Shaping an antibody against a Streptomyces transcriptional regulator

The target is a predicted transcriptional regulator from Streptomyces, or possibly one domain of it: MRPLGELEAEIMNRLWTWGRPATARDVLVDLGRTRSIAYSTVKTVAEILHRKGLLRREKQGRAWLYEPTCTRQQYTASLMQDALGDNPDPAGALLSFVERMSADEVEALRSALRAAKRRSGT

The starting antibody Fv, numbered sequentially along each chain, is: VH: EVQLQQSGAEIVRSGASVKLSCAASGFTSDDVYIHWVKQRPEQGLEWIGWINLEDGVAAYAPKFQGKATMTADTSSNTAYLQLSRLTSEDTAVYFCNGREYSGYDIEMSYWGQGTTLTVSS VL: DVLMTQTPLSLPVSLGDQASISCRSSQSLLAFNGNNLLEWYLQKPGQSPKLLIYKASNRYSGVPDRFSGSGSGTDFTLKISRVEAEDLGVYYCFQNVDIPYTFGGGTKLEIK

A model of the two together, with the target as the first chain:
Amino acid sequence: MRPLGELEAEIMNRLWTWGRPATARDVLVDLGRTRSIAYSTVKTVAEILHRKGLLRREKQGRAWLYEPTCTRQQYTASLMQDALGDNPDPAGALLSFVERMSADEVEALRSALRAAKRRSGT
Amino acid sequence: EVQLQQSGAEIVRSGASVKLSCAASGFTSDDVYIHWVKQRPEQGLEWIGWINLEDGVAAYAPKFQGKATMTADTSSNTAYLQLSRLTSEDTAVYFCNGREYSGYDIEMSYWGQGTTLTVSS
Amino acid sequence: DVLMTQTPLSLPVSLGDQASISCRSSQSLLAFNGNNLLEWYLQKPGQSPKLLIYKASNRYSGVPDRFSGSGSGTDFTLKISRVEAEDLGVYYCFQNVDIPYTFGGGTKLEIK
């Protein structure tokens, strides 16, 4: 899957942060605090994100409410999986990735591996 | 029955503008997208953009920004495609395609009959 | 832009034959929800295109079951199990994952 474009990311990040369904107008109001942007542009990109399966939508009254279909962490994991799946040597790629980590990041990885093992240990 | 009636063939001088129409009827919801598609005989099918008939929100292929302007009239359920500064490259058949979705499934997809545009020098 | 490459450009058949048309995209058409945003169209001479298949494998309402679509990511196939005279024309694949949406160059299904 292709990484998000700039406006796609700005929309997704706001919806992930807010943690509630929102309209294209809600997103426009917040984006408009720092930049000039048209409603039609925000609405078009929200519809594209819906078509890509990153947003679900529900009509309430005359407006669409948008909500992410995944968490930010799930989206990031999908990108990591795609990058790994494209590499003919995934073990080598993982080793190189771990070698670049800080001590705090390595400990977070160890904790995540322990948690994942408990979920799959049946 | 769903129908998309397109306006008749046009012969227009180079440099002028033209406005093509696509009148929609029989769709079951307010949320209908009209896609415009250009076909030149030697170049196949080319997507111009879509417009939502309810609110007029549109997306364009970058190649057609500045060339094409899509509008919608909700009272008549009609979409319009305006082409400006016509050249011989604009000589083509222009189709409209009306779409309704149910979730991610295509509930309805209907095509107009096409409008032939000929740009004369 | 996503480049859509169809093969073959021309496919001569006898009526009743099986036919297979390939479409390759320059980028993955797989959306986040697992849908491949790939459509197949038939355009008969002098007519508008007609939708056959959406989401790579879903037949549009009213399309005969001799048409089937398959594939994922960048490689897609349309199959016709028993070609009939009404199936002759030009077949196009179409991606609607990234703007601009793009068509393949077409495959002409014609009688030997």

All structures and binding outcomes here are in silico predictions, not measurements.

The first candidate, VH W50K, shows a large predicted loss in affinity. Trp50, in CDR-H2, only grazes target Thr44, yet with lysine the model cannot place the antibody reliably. So light a contact does not explain the loss; the ring may support the surrounding loops. The starting design remains the template.

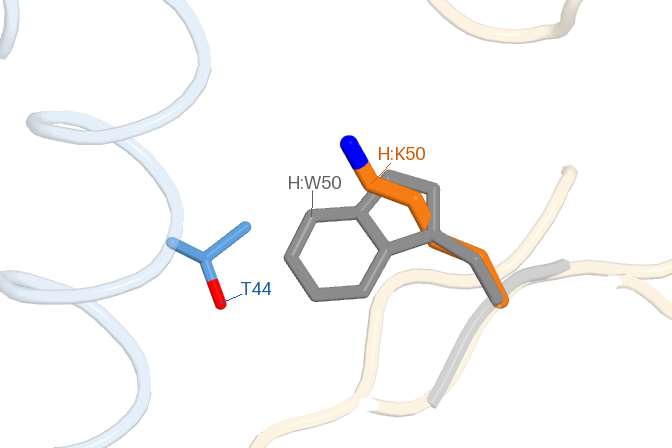
VH W50K laid onto the earlier pose near target Thr44, with the old side chain gray, the new one orange and target residues blue. Only one of the repeated predictions is pictured each time, with dashes for its possible hydrogen bonds; only those that persist from model to model count as bonds in the text.

Pairing VH Y104H with VL A31V brings no predicted change from the template. In CDR-H3, Tyr104 packs on target His50 and hydrogen-bonds to the backbone of His50 and Leu55; histidine keeps only the packing. In CDR-L1, valine rests against target Lys52, which alanine hardly reaches. Either the bonds matter little or the added packing offsets them. Neither change is kept.

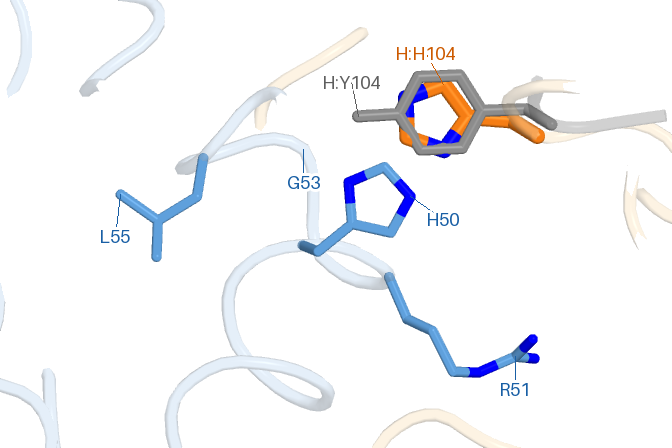
VH Y104H with target His50, Arg51, Gly53 and Leu55.

The candidate combining VL F32A and VL E39T is predicted to be strongly affinity-lowering. Phe32 of CDR-L1 lies against target Met1, Leu54, Cys70, Tyr75 and Ser78, and its backbone hydrogen-bonds to that of Lys52. Glu39 has no lasting target contact. No dependable pose survives. Removing the ring from a largely hydrophobic patch is a plausible cause, though the changes are not separated.

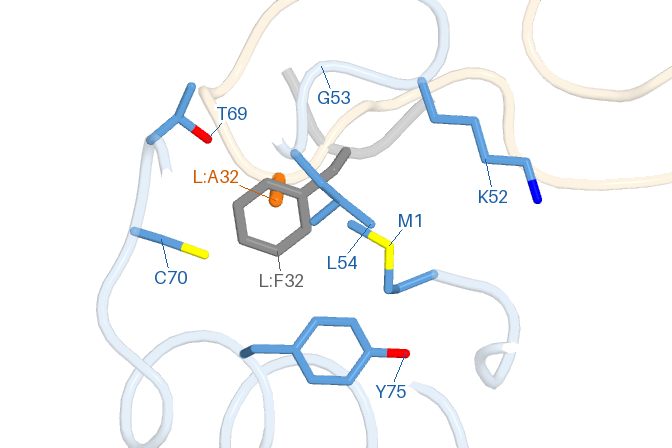
VL F32A with target Met1, Lys52, Leu54, Cys70 and Tyr75.

The binder bearing VL N33K underperforms the template in predicted binding. Asn33 of CDR-L1 packs on target Gly53, and with lysine the pose becomes uncertain. A long, positive side chain may fit poorly so close to the target backbone and to its Lys52.

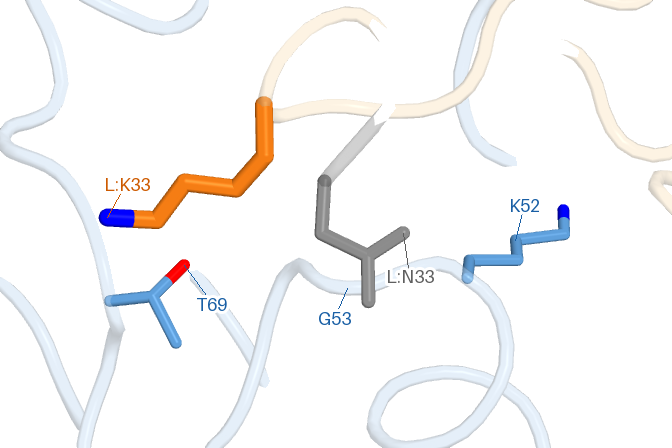
VL N33K with target Lys52, Gly53 and Thr69.

VH V57L with VL D98N gives a large loss in computed affinity and no reliable pose. Val57 of CDR-H2 packs on the target helix at Ser40, Lys43 and Thr44, while Asp98 of CDR-L3 forms salt bridges with target Arg2 and Lys52. Leucine could crowd the helix, and asparagine gives up the charge; either might be responsible.

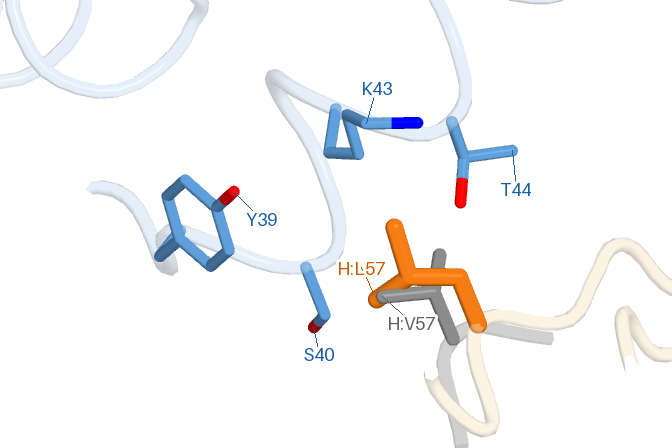
VH V57L with target Tyr39, Ser40, Lys43 and Thr44.

For VH D55W, the prediction is essentially no change from the template. Asp55 of CDR-H2 forms a salt bridge with target Lys43, whereas tryptophan packs on Lys43, Trp64 and Tyr66. VH Tyr104 also loses its bond to target Leu55. Nonpolar contact seems to compensate for the ion pair without bettering it, and Asp55 stays.

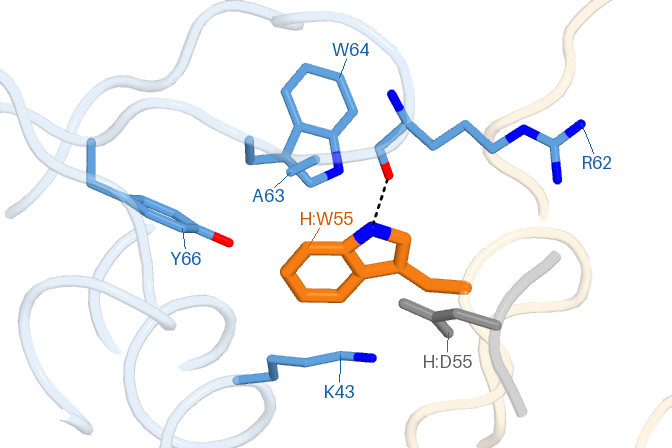
VH D55W with target Lys43, Arg62, Trp64 and Tyr66.

VH R99T is predicted to be affinity-preserving. Neither arginine nor threonine at this CDR-H3 position holds a steady contact with the target, so the arginine appears dispensable. The bond from VH Tyr104 to target Leu55 again disappears without evident cost. The template is unchanged.

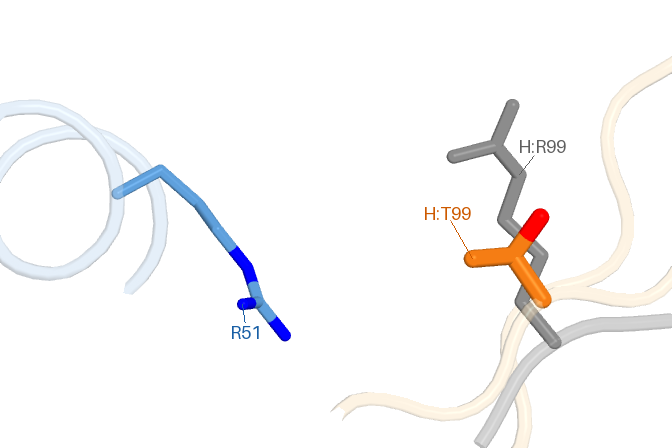
VH R99T with target Arg51.

The binder bearing VL F32D falls far below the template in modelled binding. This time position 32 changes alone, and the pose is no longer well defined. Aspartate probably fails to cover the patch around target Met1, Leu54 and Tyr75 as phenylalanine does, and burying its charge there would be costly.

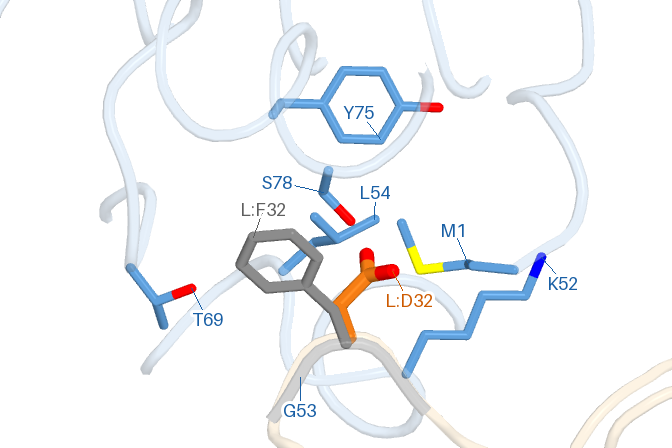
VL F32D laid onto the earlier pose, with target Met1, Leu54, Tyr75 and Ser78.

VL F32Y with VL N33T shows a large predicted loss in affinity, again without a trustworthy pose. Tyrosine keeps the ring but adds a hydroxyl, which the hydrophobic patch may not accommodate. Threonine puts a branched side chain where asparagine meets target Gly53. The loss cannot be assigned to either alone.

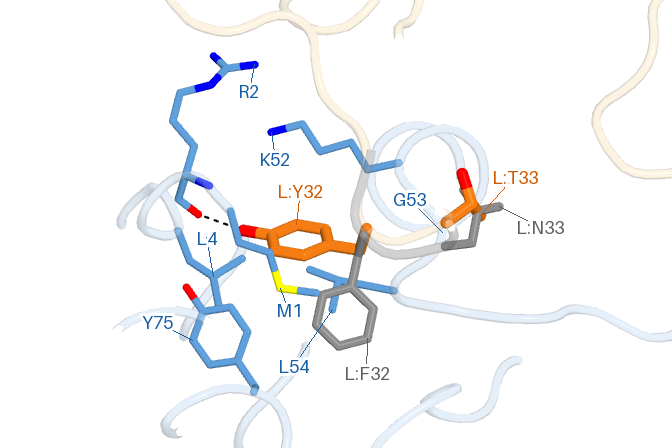
VL F32Y and N33T with target Met1, Lys52, Gly53, Leu54 and Tyr75.

VL D98T marks a steep predicted regression from the template. Threonine cannot replace the salt bridges to target Arg2 and Lys52, and the model finds no settled pose. Together with the earlier candidate carrying D98N, this suggests that the basic pair needs a negative partner, and that polarity alone is not enough.

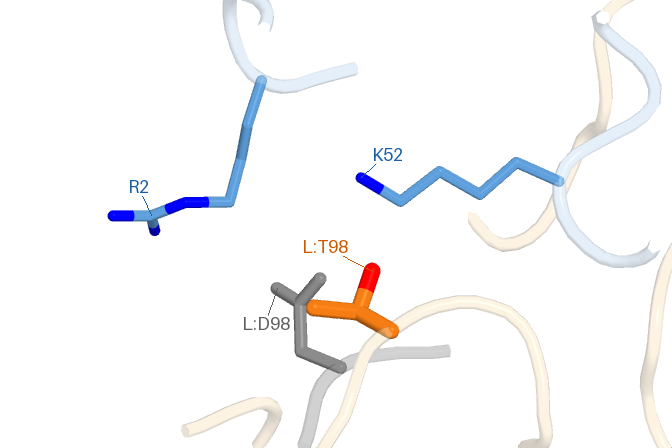
VL D98T with target Arg2 and Lys52.

The combination of VH E54Q and VH R99D is computed to be strongly affinity-lowering, leaving the pose uncertain. Glutamine removes the charge with which Glu54, in CDR-H2, pairs with target Lys59. Position 99 has no steady target contact and tolerates threonine, but reversing its charge could disturb CDR-H3. Both explanations remain open.

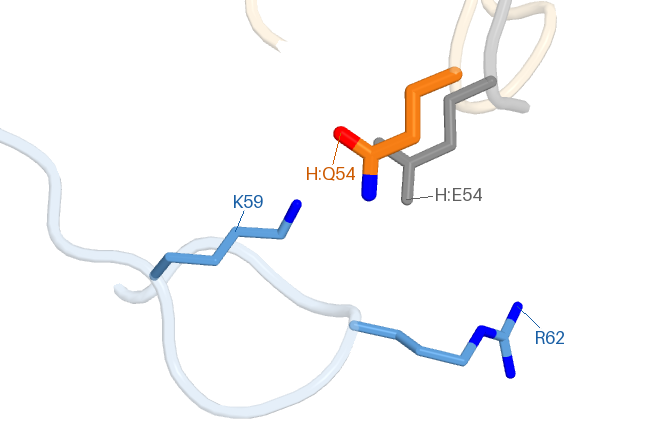
VH E54Q with target Lys59 and Arg62.

The binder bearing VH R99Q and VL I99L outperforms the template in predicted binding. Glutamine, like arginine, makes no lasting target contact, and leucine in CDR-L3 packs on target Ile48 as isoleucine does. Elsewhere, VH Val57 loses contact with target Thr44, and VH Tyr104 its bond to Leu55. These contacts do not explain the gain, and neither change can claim it alone. Both enter the template.

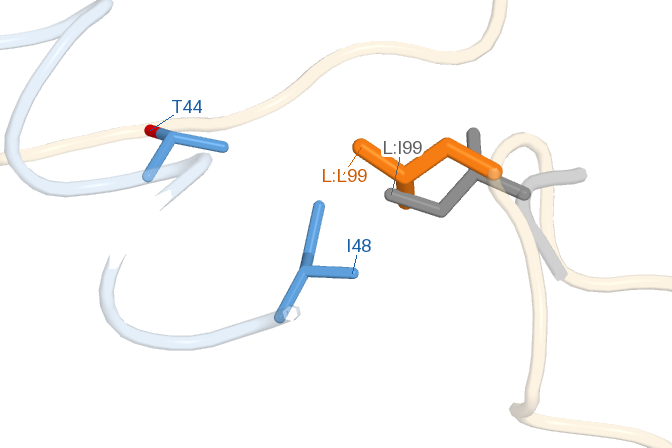
VL I99L with target Thr44 and Ile48.

VH N52D brings a predicted gain in affinity. Asn52 of CDR-H2 has no steady target contact, but the similarly sized aspartate forms a salt bridge with target Lys43, the likely source of the gain. VH Tyr104 also gains packing on target Arg51, and VL Asn33 a backbone hydrogen bond with Lys52, while the backbone of VH Ala58 loses its bond to Thr44. The change is carried forward.

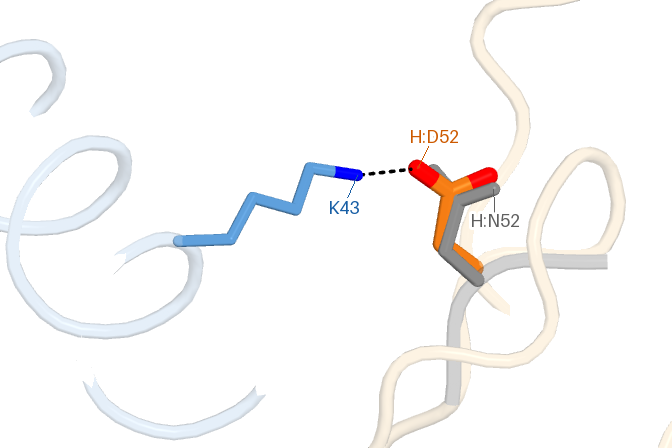
VH N52D with target Lys43.

VL Y101F is a predicted improvement on the template. Tyr101 of CDR-L3 only brushes target Ile48 and Arg51, whereas phenylalanine packs on Ile48. VH Trp50 now packs there too, VH Ala59 meets target Thr44, and VH Tyr33 gains a hydrogen bond to Lys43. VH Tyr104 loses its bond to the target His50 backbone, and VL Leu37 its contact with Arg51. Dropping the hydroxyl seems to let a hydrophobic cluster close around Ile48. This candidate becomes the template.

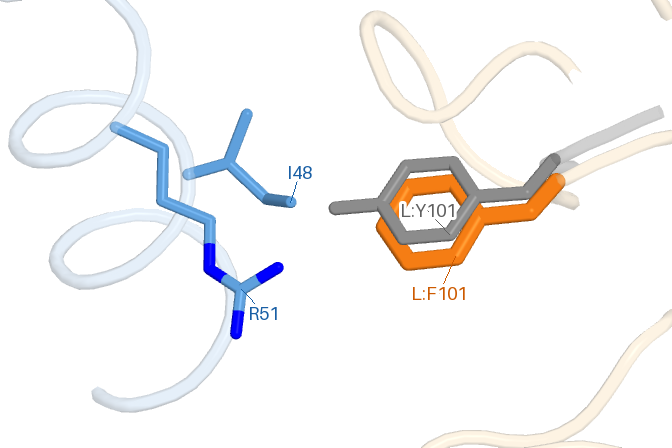
VL Y101F with target Ile48 and Arg51.

VH D55H is predicted to be affinity-preserving. Histidine trades the salt bridge with target Lys43 for a hydrogen bond to the backbone of Arg62. The backbone of VL Val97 gains a bond to target Lys52, and VH Tyr33 loses its bond to Lys43. As with tryptophan, different contacts appear to serve about equally well, so the change is not adopted.

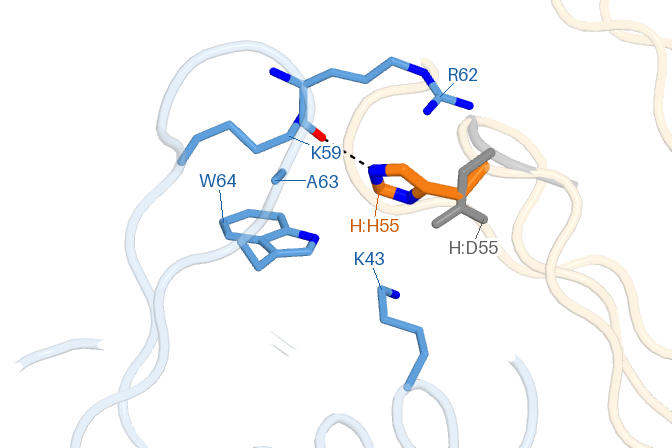
VH D55H with target Lys43, Lys59, Arg62 and Trp64.

The best design carries VH N52D, VH R99Q, VL I99L and VL Y101F. It has a confidently modelled interface and far better predicted binding than the start: VH: EVQLQQSGAEIVRSGASVKLSCAASGFTSDDVYIHWVKQRPEQGLEWIGWIDLEDGVAAYAPKFQGKATMTADTSSNTAYLQLSRLTSEDTAVYFCNGQEYSGYDIEMSYWGQGTTLTVSS VL: DVLMTQTPLSLPVSLGDQASISCRSSQSLLAFNGNNLLEWYLQKPGQSPKLLIYKASNRYSGVPDRFSGSGSGTDFTLKISRVEAEDLGVYYCFQNVDLPFTFGGGTKLEIK

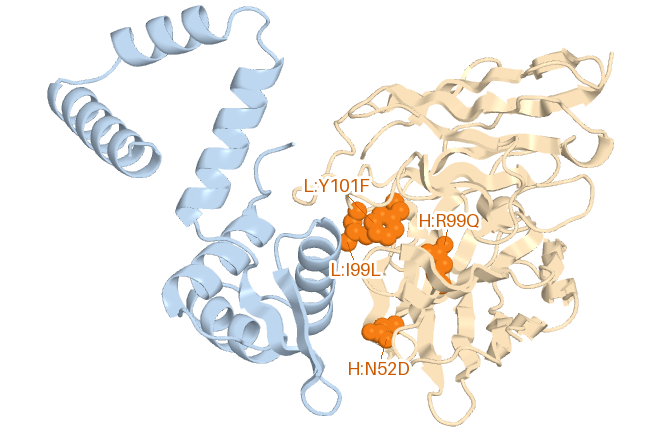
The final complex, with the target pale blue, the binder pale orange and side chains that differ from the start as orange spheres.

The predictions favor a binder that covers two hydrophobic sites on this target. The patch formed by Met1, Leu54, Cys70 and Tyr75 suits phenylalanine at VL 32, with asparagine at VL 33 lying along target Lys52 and Gly53. Target Ile48 suits nonpolar side chains, here VL Leu99, VL Phe101 and VH Trp50.

Around these sites, the predictions favor acids facing the target's basic residues: VL Asp98 at Arg2 and VH Asp52 at Lys43. In the final model VH Asp30, Asp31 and Glu54 also pair with target Lys59, Arg57 and Arg62, respectively, while VH Tyr33 hydrogen-bonds to Lys43 and Glu47, and VH Tyr101 to Arg51. Their individual worth is untested. VH 55 is more permissive, accepting aspartate, tryptophan or histidine, and VH 99 does not need its arginine.

The predictions disfavor lysine at VH 50 or VL 33, aspartate in place of the ring at VL 32, and loss of the negative charge at VL 98. Even conservative changes at VL 32, VL 33, VH 54 and VH 57 call for caution, although these fare badly only as tested in pairs.